Biochemist: How does an antibody grip a surface where greasy side chains, charged groups and strand backbone lie side by side? That is the problem posed by this site on a DUF2007 domain-containing protein from Alphaproteobacteria.

The target sequence is: MALVCVETLFSPVEAEIARTRLEAAGIDALLFDAGIASLIGPGVSGIRLMVLAEDEASARRLLADPA

The starting antibody Fv is: VH: EVQLVESGGGLVQPGGSLRLSCAASGFIFIMFDMNWVRQAPGKGLEWVGEIQNVQLGYTTHYAESVKGRFTISRDDSKNSLYLQMNSLKTEDTAVYYCARTLHPFVKVAKSMLESGPWGQGTTVTVSS VL: DIVMTQTPLSLSVTPGQPASISCKSSQSLLSPFGRTGLNWVLQKPGQSPQRLIYEVSYRSSGVPDRFSGSGSGTDFTLKISRVEAEDVGVYYCMQSLEGLTFGQGTKLEIK

A model of the two together, with the target as the first chain:
């Protein structure tokens, strides 16, 4: 069982939209902001959208579809 | 729904060892940091230590009172948290609880920020 | 280490009257994404702790609306608008920003 990154986004707003799209489809997701973790600023190093490995294919299909 | 069930407590002599387990269900275990908390008889709640999630490298932190004697580990494939306690002292006598937290560098649905739940705990008695 | 300080440590309240408990942290509990890791926990006599309030002001599932939380930064308050007999126990504030640390507890008793 692992977490996998399905997208890296640099806009906090767009990252939250993507996270909520996955949640609305029943896919648990979290955002991890490497810029906050490294203290260089929000979104600067990319915001990783993480899901369970078992949901990776479903998550990637949903995110590829136009909103 | 979310449940945490502690087990493995018992009576041990000073200097002995014991291994506690925490079984988690009803939530995505691998997204959370996990913690051990204890309560000595007649006392308040005391943090013992944490193990962070896989994204944070499973980093562990311990209260000074247990550092070097206790080791926290987790098995994400079994939704389980462990506490290995060595060189036990009478002051380690307590009810032990596990608890989940979310690291501040992550964003999740608001409902995932709800604290708890709390299980029944598992009792460790260190006595000669 | 974040130190949590509760006042008062003990309360004796007539049923139907309000109660208020203060909690102060040694450093700000505000974190990224607008989160504030301040929680309240109740331990009734002879029971395990139970969740009460999270994120300063959000009631946990099943918690009556007579419980409310407020505050920001380092200063937080739990209020019970009308104390009932089942509210007796020890109330802890708990920070979840860096590990978990607890206040000393406030024992609520009925007069």
């Amino acid at each position: 069982m692992a977490l996998v990154c399905v997208e890296t986004l640099f806009s906090p707003v767009e990252a939250e939209i993507a996270r909520t799209r996955l949640e609305a489809a029943g896919i648990d997701a979290l955002l991890f902001d490497a810029g906050i973790a490294s203290l260089i600023g929000p979104g600067v190093s990319g915001i990783r959208l993480m899901v369970l490995a078992e949901d990776e294919a479903s998550a990637r299909r949903l995110l590829a579809d136009p909103a | 729904e979310v449940q945490l069930v502690e087990s493995g407590g018992g009576l041990v002599q000073p200097g002995g060892s014991l291994r506690l387990s925490c079984a988690a269900s009803g939530f995505i275990f691998i997204m959370f940091d996990m913690n051990w908390v204890r309560q000595a008889p007649g006392k308040g709640l005391e943090w013992v230590g944490e193990i962070q999630n896989v994204q944070l490298g499973y980093t562990t932190h311990y209260a000074e009172s247990v550092k070097g004697r206790f080791t926290i580990s987790r098995d994400d494939s079994k939704n389980s948290l462990y506490l290995q306690m060595n060189s036990l002292k009478t002051e380690d006598t307590a009810v032990y609880y596990c608890a989940r937290t979310l690291h501040p560098f992550v964003k999740v649905a608001k409902s995932m920020l709800e604290s708890g739940p709390w299980g029944q705990g598992t009792t460790v008695t260190v006595s000669s | 280490d974040i130190v949590m300080t509760q006042t008062p440590l003990s309360l004796s309240v007539t049923p139907g009257q309000p109660a208020s408990i203060s909690c102060k942290s040694s450093q700000s509990l505000l974190s990224p994404f607008g989160r504030t890791g301040l929680n309240w926990v109740l331990q009734k006599p002879g029971q395990s702790p139970q969740r009460l309030i999270y994120e300063v002001s959000y009631r946990s599932s099943g918690v009556p609306d007579r419980f409310s939380g407020s505050g920001s930064g380092t200063d937080f308050t739990l209020k019970i608008s009308r104390v009932e007999a089942e509210d007796v126990g020890v109330y802890y504030c708990m920070q979840s920003l860096e590990g978990l640390t607890f206040g000393q507890g406030t024992k609520l008793e009925i007069k």

Structural biologist: Every structure and binding change here is computed, and none is checked by experiment. Numbering runs sequentially along each chain, without an antibody scheme. Each round is compared with the working design, the best variant so far.

Biochemist: What does heavy Gln55Leu do, in CDR-H2?

Structural biologist: It is predicted to boost binding greatly and enters the working design. The starting antibody cannot be placed reliably, so the glutamine's contacts are unknown. Leucine nestles against target Leu3, Leu30, Phe32 and Met50. These strand residues form a hydrophobic patch, which probably suits a branched hydrocarbon better than an amide needing hydrogen-bond partners.

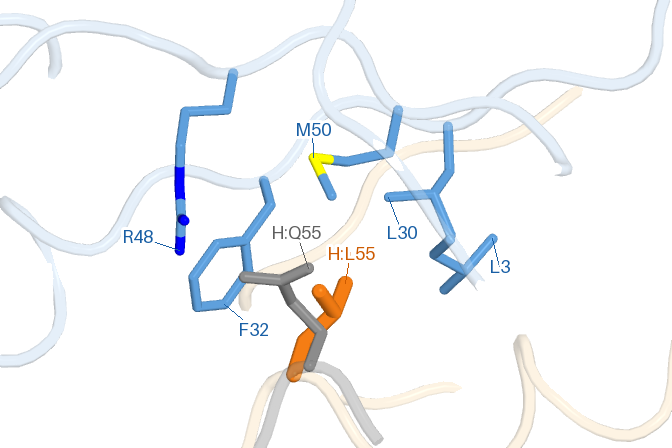
Heavy Gln55Leu is shown with the old side chain gray, the new one orange, and target Leu3, Leu30, Phe32, Arg48 and Met50 blue. Each close-up shows one of several predicted models, with close polar atoms joined by dashes; the text goes by what most predictions agree on, which may be fewer bonds.

Biochemist: What about heavy Leu55Tyr with light Phe33Val?

Structural biologist: The pair comes out far behind in the prediction and is dropped. Beforehand, heavy Leu55 covers the hydrophobic patch and light Phe33, in CDR-L1, rests against target Asp33. Afterwards there is no trustworthy arrangement of the complex, and I cannot divide the blame.

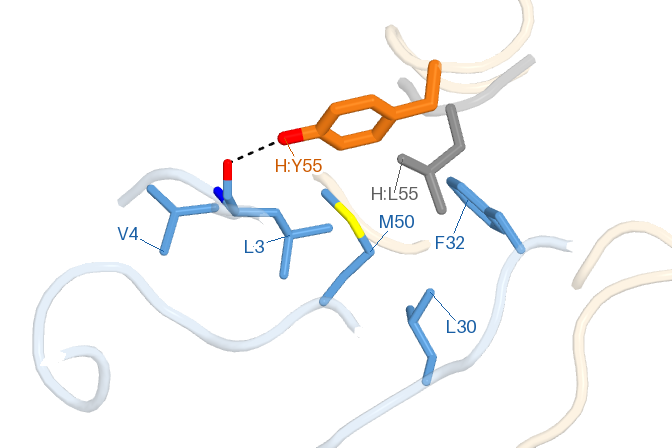
Heavy Leu55Tyr appears with target Leu3, Val4, Leu30, Phe32 and Met50.

Biochemist: And heavy Ile30Arg with heavy Lys107Gly?

Structural biologist: They are expected to hurt badly, so neither stays. In the working design, heavy Ile30 in CDR-H1 lies against target Met1, Ala2 and Leu3. Heavy Lys107 in CDR-H3 forms a salt bridge with target Glu16 and a backbone-to-backbone hydrogen bond with target Leu31. Arginine may suit the nonpolar contact poorly, and glycine may loosen the loop, but the mutant's placement is too uncertain to tell.

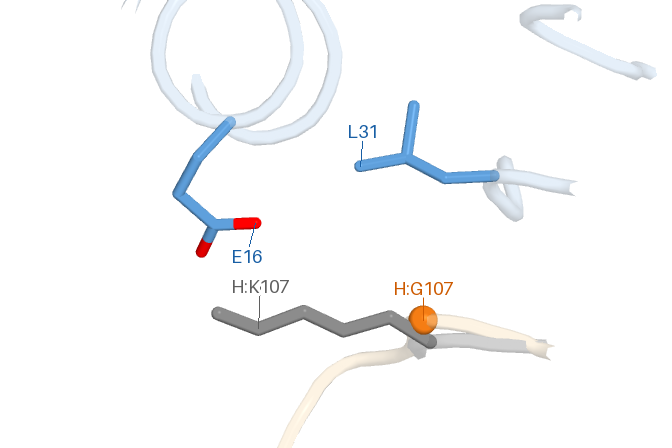
Heavy Lys107Gly is drawn beside target Glu16 and Leu31.

Biochemist: How does light Pro32Ser fare?

Structural biologist: It comes out ahead in the prediction and is kept. This CDR-L1 proline touches target Ile36, whereas serine sits against target Asp33 and hydrogen-bonds to it. Neighbouring light Phe33 also gains target Leu31 and Ile47. Those gains apparently outweigh losing the heavy Lys107 salt bridge and heavy Ile28's contact with target Leu52.

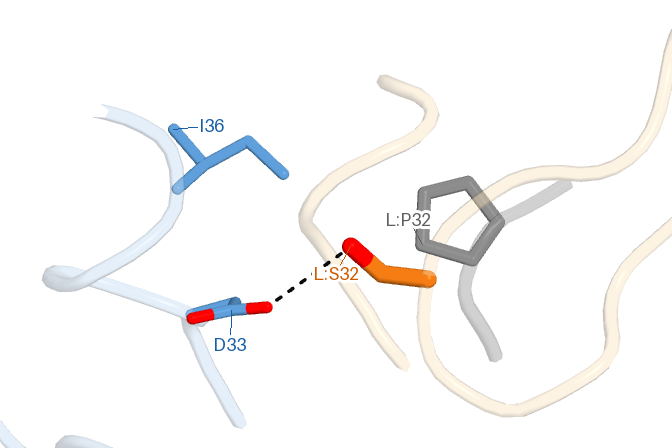
Light Pro32Ser is shown near target Asp33 and Ile36.

Biochemist: What happens with heavy Lys107Arg?

Structural biologist: It is predicted to diminish binding, so lysine stays. Arginine keeps the backbone bond to target Leu31 and forms a salt bridge with target Glu16, and heavy Ile28 regains target Leu52. However, light Ser32 loses its hydrogen bond to target Asp33. An added ion pair need not improve the interface as a whole.

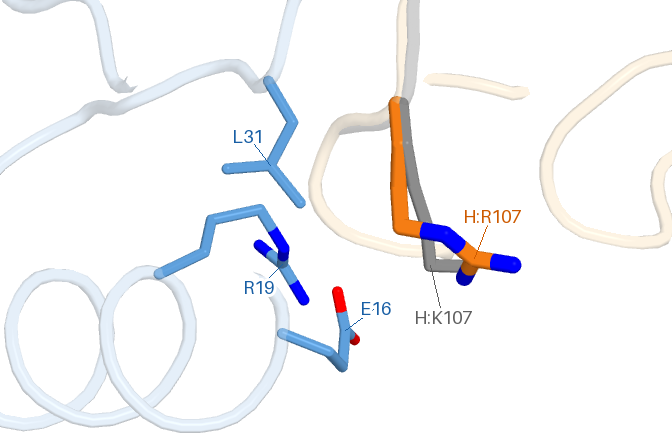
Heavy Lys107Arg appears with target Glu16, Arg19 and Leu31.

Biochemist: And heavy Val106Ile with heavy Ala109Ser?

Structural biologist: Together they are expected to help, and both CDR-H3 mutations carry forward. Isoleucine leans on target Leu30 as valine does, while serine, like alanine, only grazes target Arg19 and Glu23. The larger hydrocarbon may fill space better, although this round cannot separate the two.

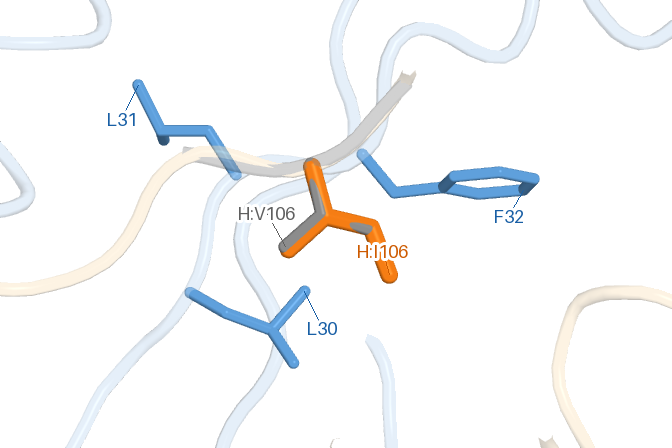
Heavy Val106Ile is drawn with target Leu30, Leu31 and Phe32.

Biochemist: What of heavy Lys107Arg with light Phe33Leu?

Structural biologist: The prediction puts that variant far behind, and it is set aside. Arginine again pairs with target Glu16. Light Leu33 keeps target Asp33 but lacks the phenyl ring's contacts with target Leu31 and Ile47, and light Ser32 lets go of target Asp33. Lost ring packing plausibly adds to the cost of arginine.

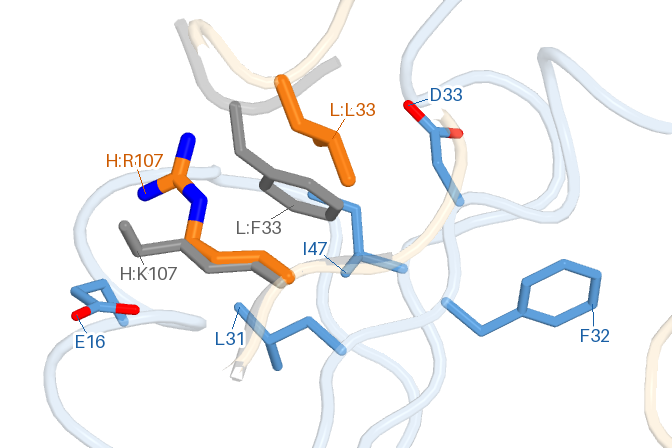
Heavy Lys107Arg and light Phe33Leu appear with target Glu16, Leu31, Phe32, Asp33 and Ile47.

Biochemist: How about heavy Ile30Glu with light Phe33Arg?

Structural biologist: They are predicted to diminish binding sharply, and neither is retained. Both put charges where hydrophobic side chains meet largely nonpolar partners: target Met1, Ala2 and Leu3 for the isoleucine, and target Leu31 and Ile47 for the phenylalanine. Stripping water from those charges could be costly, but no dependable model of the complex emerges.

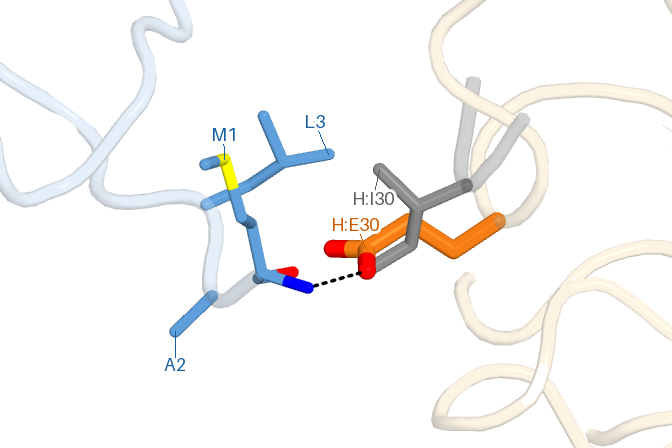
Heavy Ile30Glu is shown beside target Met1, Ala2 and Leu3.

Biochemist: What does heavy Ile106Val do?

Structural biologist: It is expected to hurt, so isoleucine remains. Either residue touches target Leu30. With valine, heavy Met31 gains target Ala29, but heavy Lys107 slips off target Glu16 and light Ser32 off target Asp33. The extra carbon seems to matter, perhaps by influencing how the neighbouring loops settle.

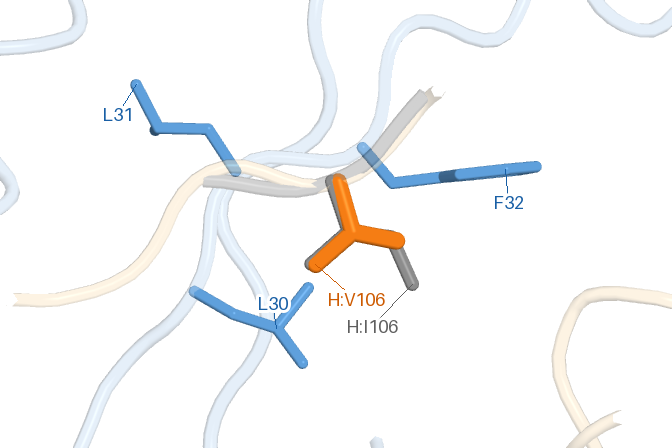
Heavy Ile106Val appears with target Leu30, Leu31 and Phe32.

Biochemist: And heavy Lys107Met with light Phe33Tyr?

Structural biologist: This pair falls far behind in the prediction and is discarded. Methionine keeps the backbone bond to target Leu31 and touches target Glu16, but offers no complementary charge. Tyrosine hydrogen-bonds to target Asp33 and reaches target Ile36, giving up target Leu31 and Ile47. Light Ser32 loses its own bond to that aspartate, so the hydroxyls may compete, though neither mutation is tested alone.

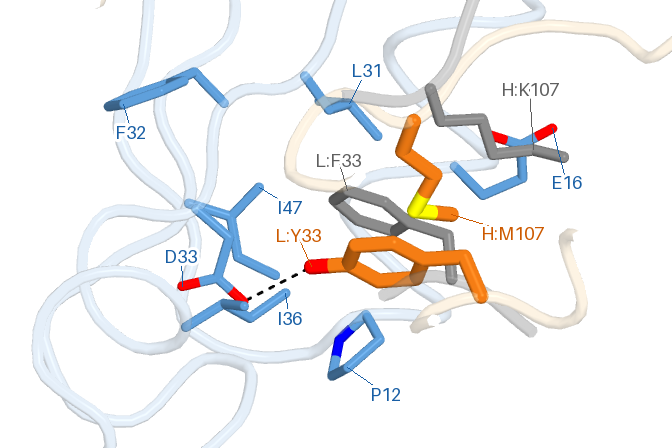
Light Phe33Tyr and heavy Lys107Met are drawn with target residues including Glu16, Leu31, Asp33, Ile36 and Ile47.

Biochemist: What about light Phe33His?

Structural biologist: Binding is predicted to diminish, and phenylalanine stays. Histidine hydrogen-bonds to the backbone of target Asp33 but loses target Leu31 and Ile47. The light Ser32 hydrogen bond goes too, and heavy Phe105 shifts from target Ile36 to target Asp33 and Ala34. A smaller, polar ring apparently cannot replace the phenyl group's hydrophobic contacts.

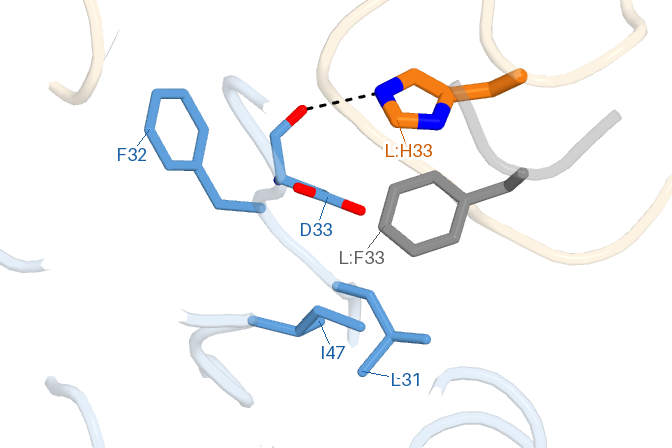
Light Phe33His is shown with target Leu31, Phe32, Asp33 and Ile47.

Biochemist: How does heavy Ser109Ala compare?

Structural biologist: It comes out about level in the prediction, so the working design keeps serine. Both residues merely brush target Arg19 and Glu23 on a helix. That points to heavy Ile106 as the useful half of the earlier pair.

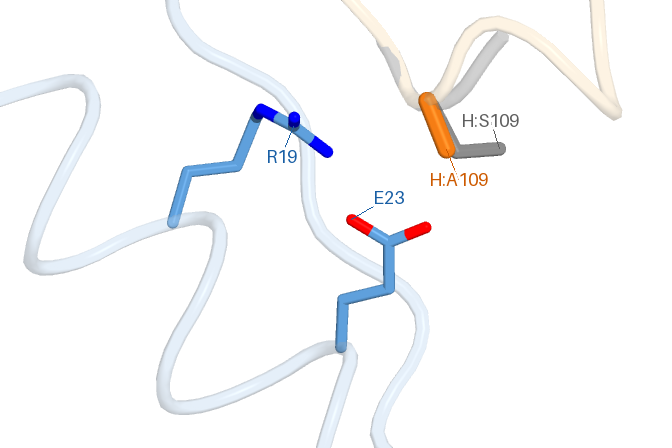
Heavy Ser109Ala appears near target Arg19 and Glu23.

Biochemist: And heavy Ile30Met with heavy Lys107Glu?

Structural biologist: They are expected to hurt substantially and are left out. Methionine retains the isoleucine's contacts and adds target Leu52. Glutamate keeps the backbone bond to target Leu31 but leaves target Glu16. Heavy Val108 also loses target Leu30, and light Ser32 loses target Asp33. Repulsion between the glutamates is a reasonable guess, though methionine may contribute.

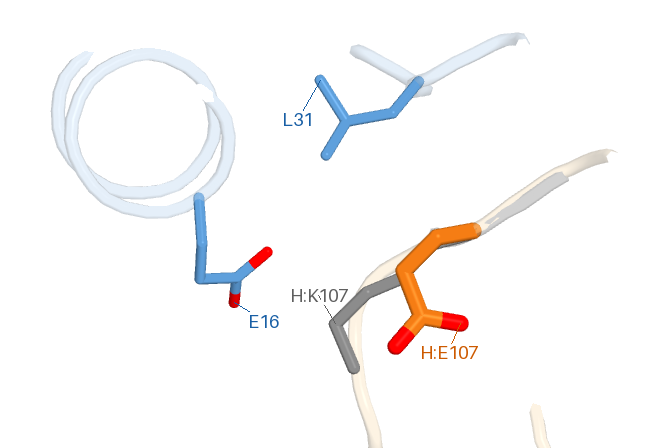
Heavy Lys107Glu is drawn beside target Glu16 and Leu31.

Biochemist: What happens with heavy Lys107Tyr?

Structural biologist: It comes out behind in the prediction, so lysine is retained. Tyrosine lies against target Leu31 and preserves the backbone bond, but no longer contacts target Glu16. A new backbone hydrogen bond from heavy Val108 to target Arg19 evidently does not compensate. A slender, positively charged side chain seems better suited here.

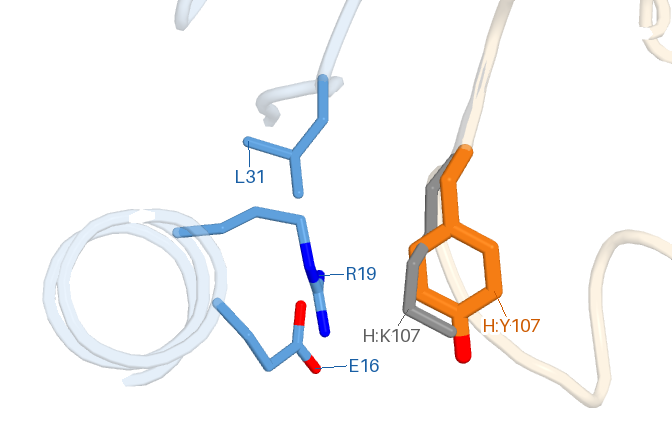
Heavy Lys107Tyr is shown with target Glu16, Arg19 and Leu31.

Biochemist: And heavy Leu55Tyr by itself?

Structural biologist: It is predicted to diminish binding greatly, and leucine stays. Tyrosine touches target Leu3 and hydrogen-bonds to its backbone, but gives up target Leu30, Phe32 and Met50. The long, polar-tipped ring probably cannot sit where leucine does. This mutation could account for much of the earlier result with light Phe33Val.

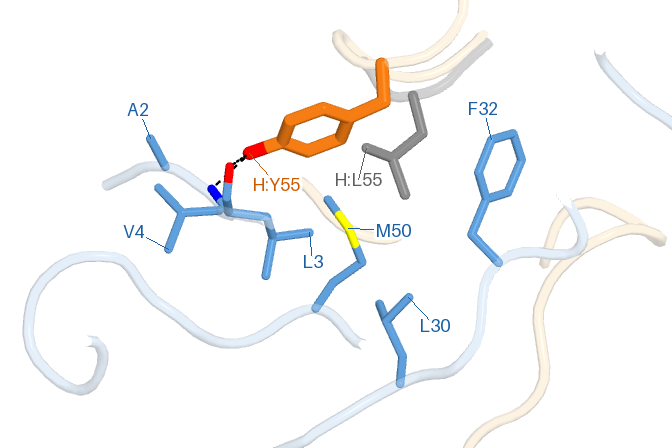
Heavy Leu55Tyr appears with target Ala2, Leu3, Val4, Leu30, Phe32 and Met50.

Biochemist: What about heavy Met31Ile with heavy Leu56Met?

Structural biologist: The combination is expected to help and joins the working design. In CDR-H1, isoleucine keeps target Leu30 but drops target Leu3; in CDR-H2, methionine meets target Phe32 as leucine does. Heavy Met112 gains target Asp28 and light Phe33 gains target Phe32, while heavy Leu55 loses target Leu30 and heavy Lys107 loses its packing against target Glu16. These mixed changes offer no clear explanation, and neither mutation earns individual credit.

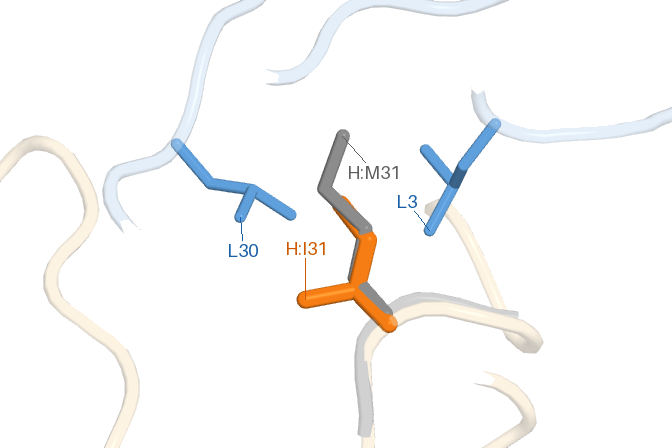
Heavy Met31Ile is drawn with target Leu3 and Leu30.

Biochemist: How do heavy Ile28Leu and heavy Val54Glu fare?

Structural biologist: Predicted binding is essentially unchanged, and neither is adopted. In CDR-H1, leucine touches target Asp28 and Leu52 just as isoleucine does. In CDR-H2, valine skims target Leu3, and glutamate only skims target Met1, Ala2 and Leu3, so its charge probably stays in water.

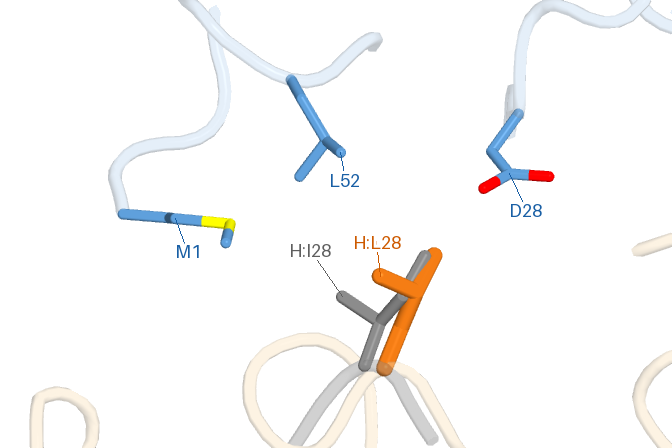
Heavy Ile28Leu is shown near target Met1, Asp28 and Leu52.

Biochemist: Which design ranks highest overall?

Structural biologist: The one carrying heavy Met31Ile, Gln55Leu, Leu56Met, Val106Ile and Ala109Ser, plus light Pro32Ser. It comes out far ahead of the start in the prediction, with a confidently modelled interface.

Its sequence is: VH: EVQLVESGGGLVQPGGSLRLSCAASGFIFIIFDMNWVRQAPGKGLEWVGEIQNVLMGYTTHYAESVKGRFTISRDDSKNSLYLQMNSLKTEDTAVYYCARTLHPFIKVSKSMLESGPWGQGTTVTVSS VL: DIVMTQTPLSLSVTPGQPASISCKSSQSLLSSFGRTGLNWVLQKPGQSPQRLIYEVSYRSSGVPDRFSGSGSGTDFTLKISRVEAEDVGVYYCMQSLEGLTFGQGTKLEIK

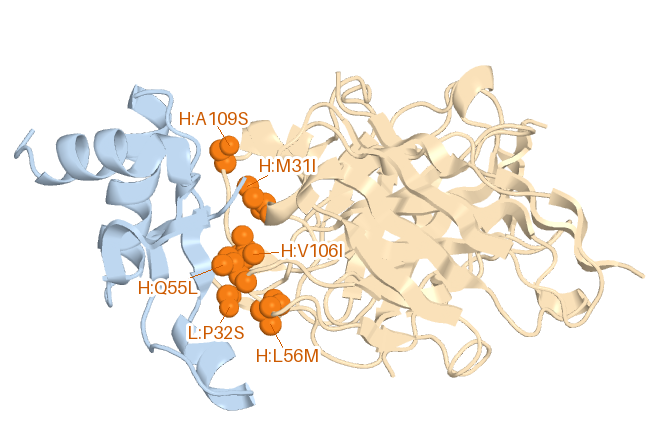
The whole complex is shown with the target pale blue, the antibody pale orange, and side chains that differ from the start as orange spheres.

Biochemist: So what does this target want from a binder?

Structural biologist: The predictions favor hydrophobic coverage of its strands, with a few well-placed polar bonds. Leucine suits heavy 55, against target Leu3, Phe32 and Met50, and isoleucine is preferred to valine at heavy 106, against target Leu30. Heavy Ile30, Ile31, Met56 and Val108 extend that nonpolar surface.

In the model, CDR-H3 binds backbone to backbone, through heavy Phe105 to target Asp33 and heavy Lys107 to target Leu31. Heavy Phe105, which is never varied, also covers target Phe32, Ile36, Ala37 and Ile40. Lysine is favored at heavy 107, even over arginine; its salt bridge to target Glu16 comes and goes between models but appears in the top design. On the light chain, the predictions favor Ser32 as a small hydrogen-bond donor to target Asp33, and Phe33 as a nonpolar ring reaching target Leu31 and Ile47.

They argue against glutamine or tyrosine at heavy 55, tyrosine at heavy 107 and histidine at light 33. Charges at heavy 30 and the other replacements at heavy 107 and light 33 also look unfavorable, though only paired mutations test them. Peripheral heavy 54 and 109 appear more tolerant. Above all, the predictions favor keeping the central hydrophobic contacts over trading them for a new hydrogen bond.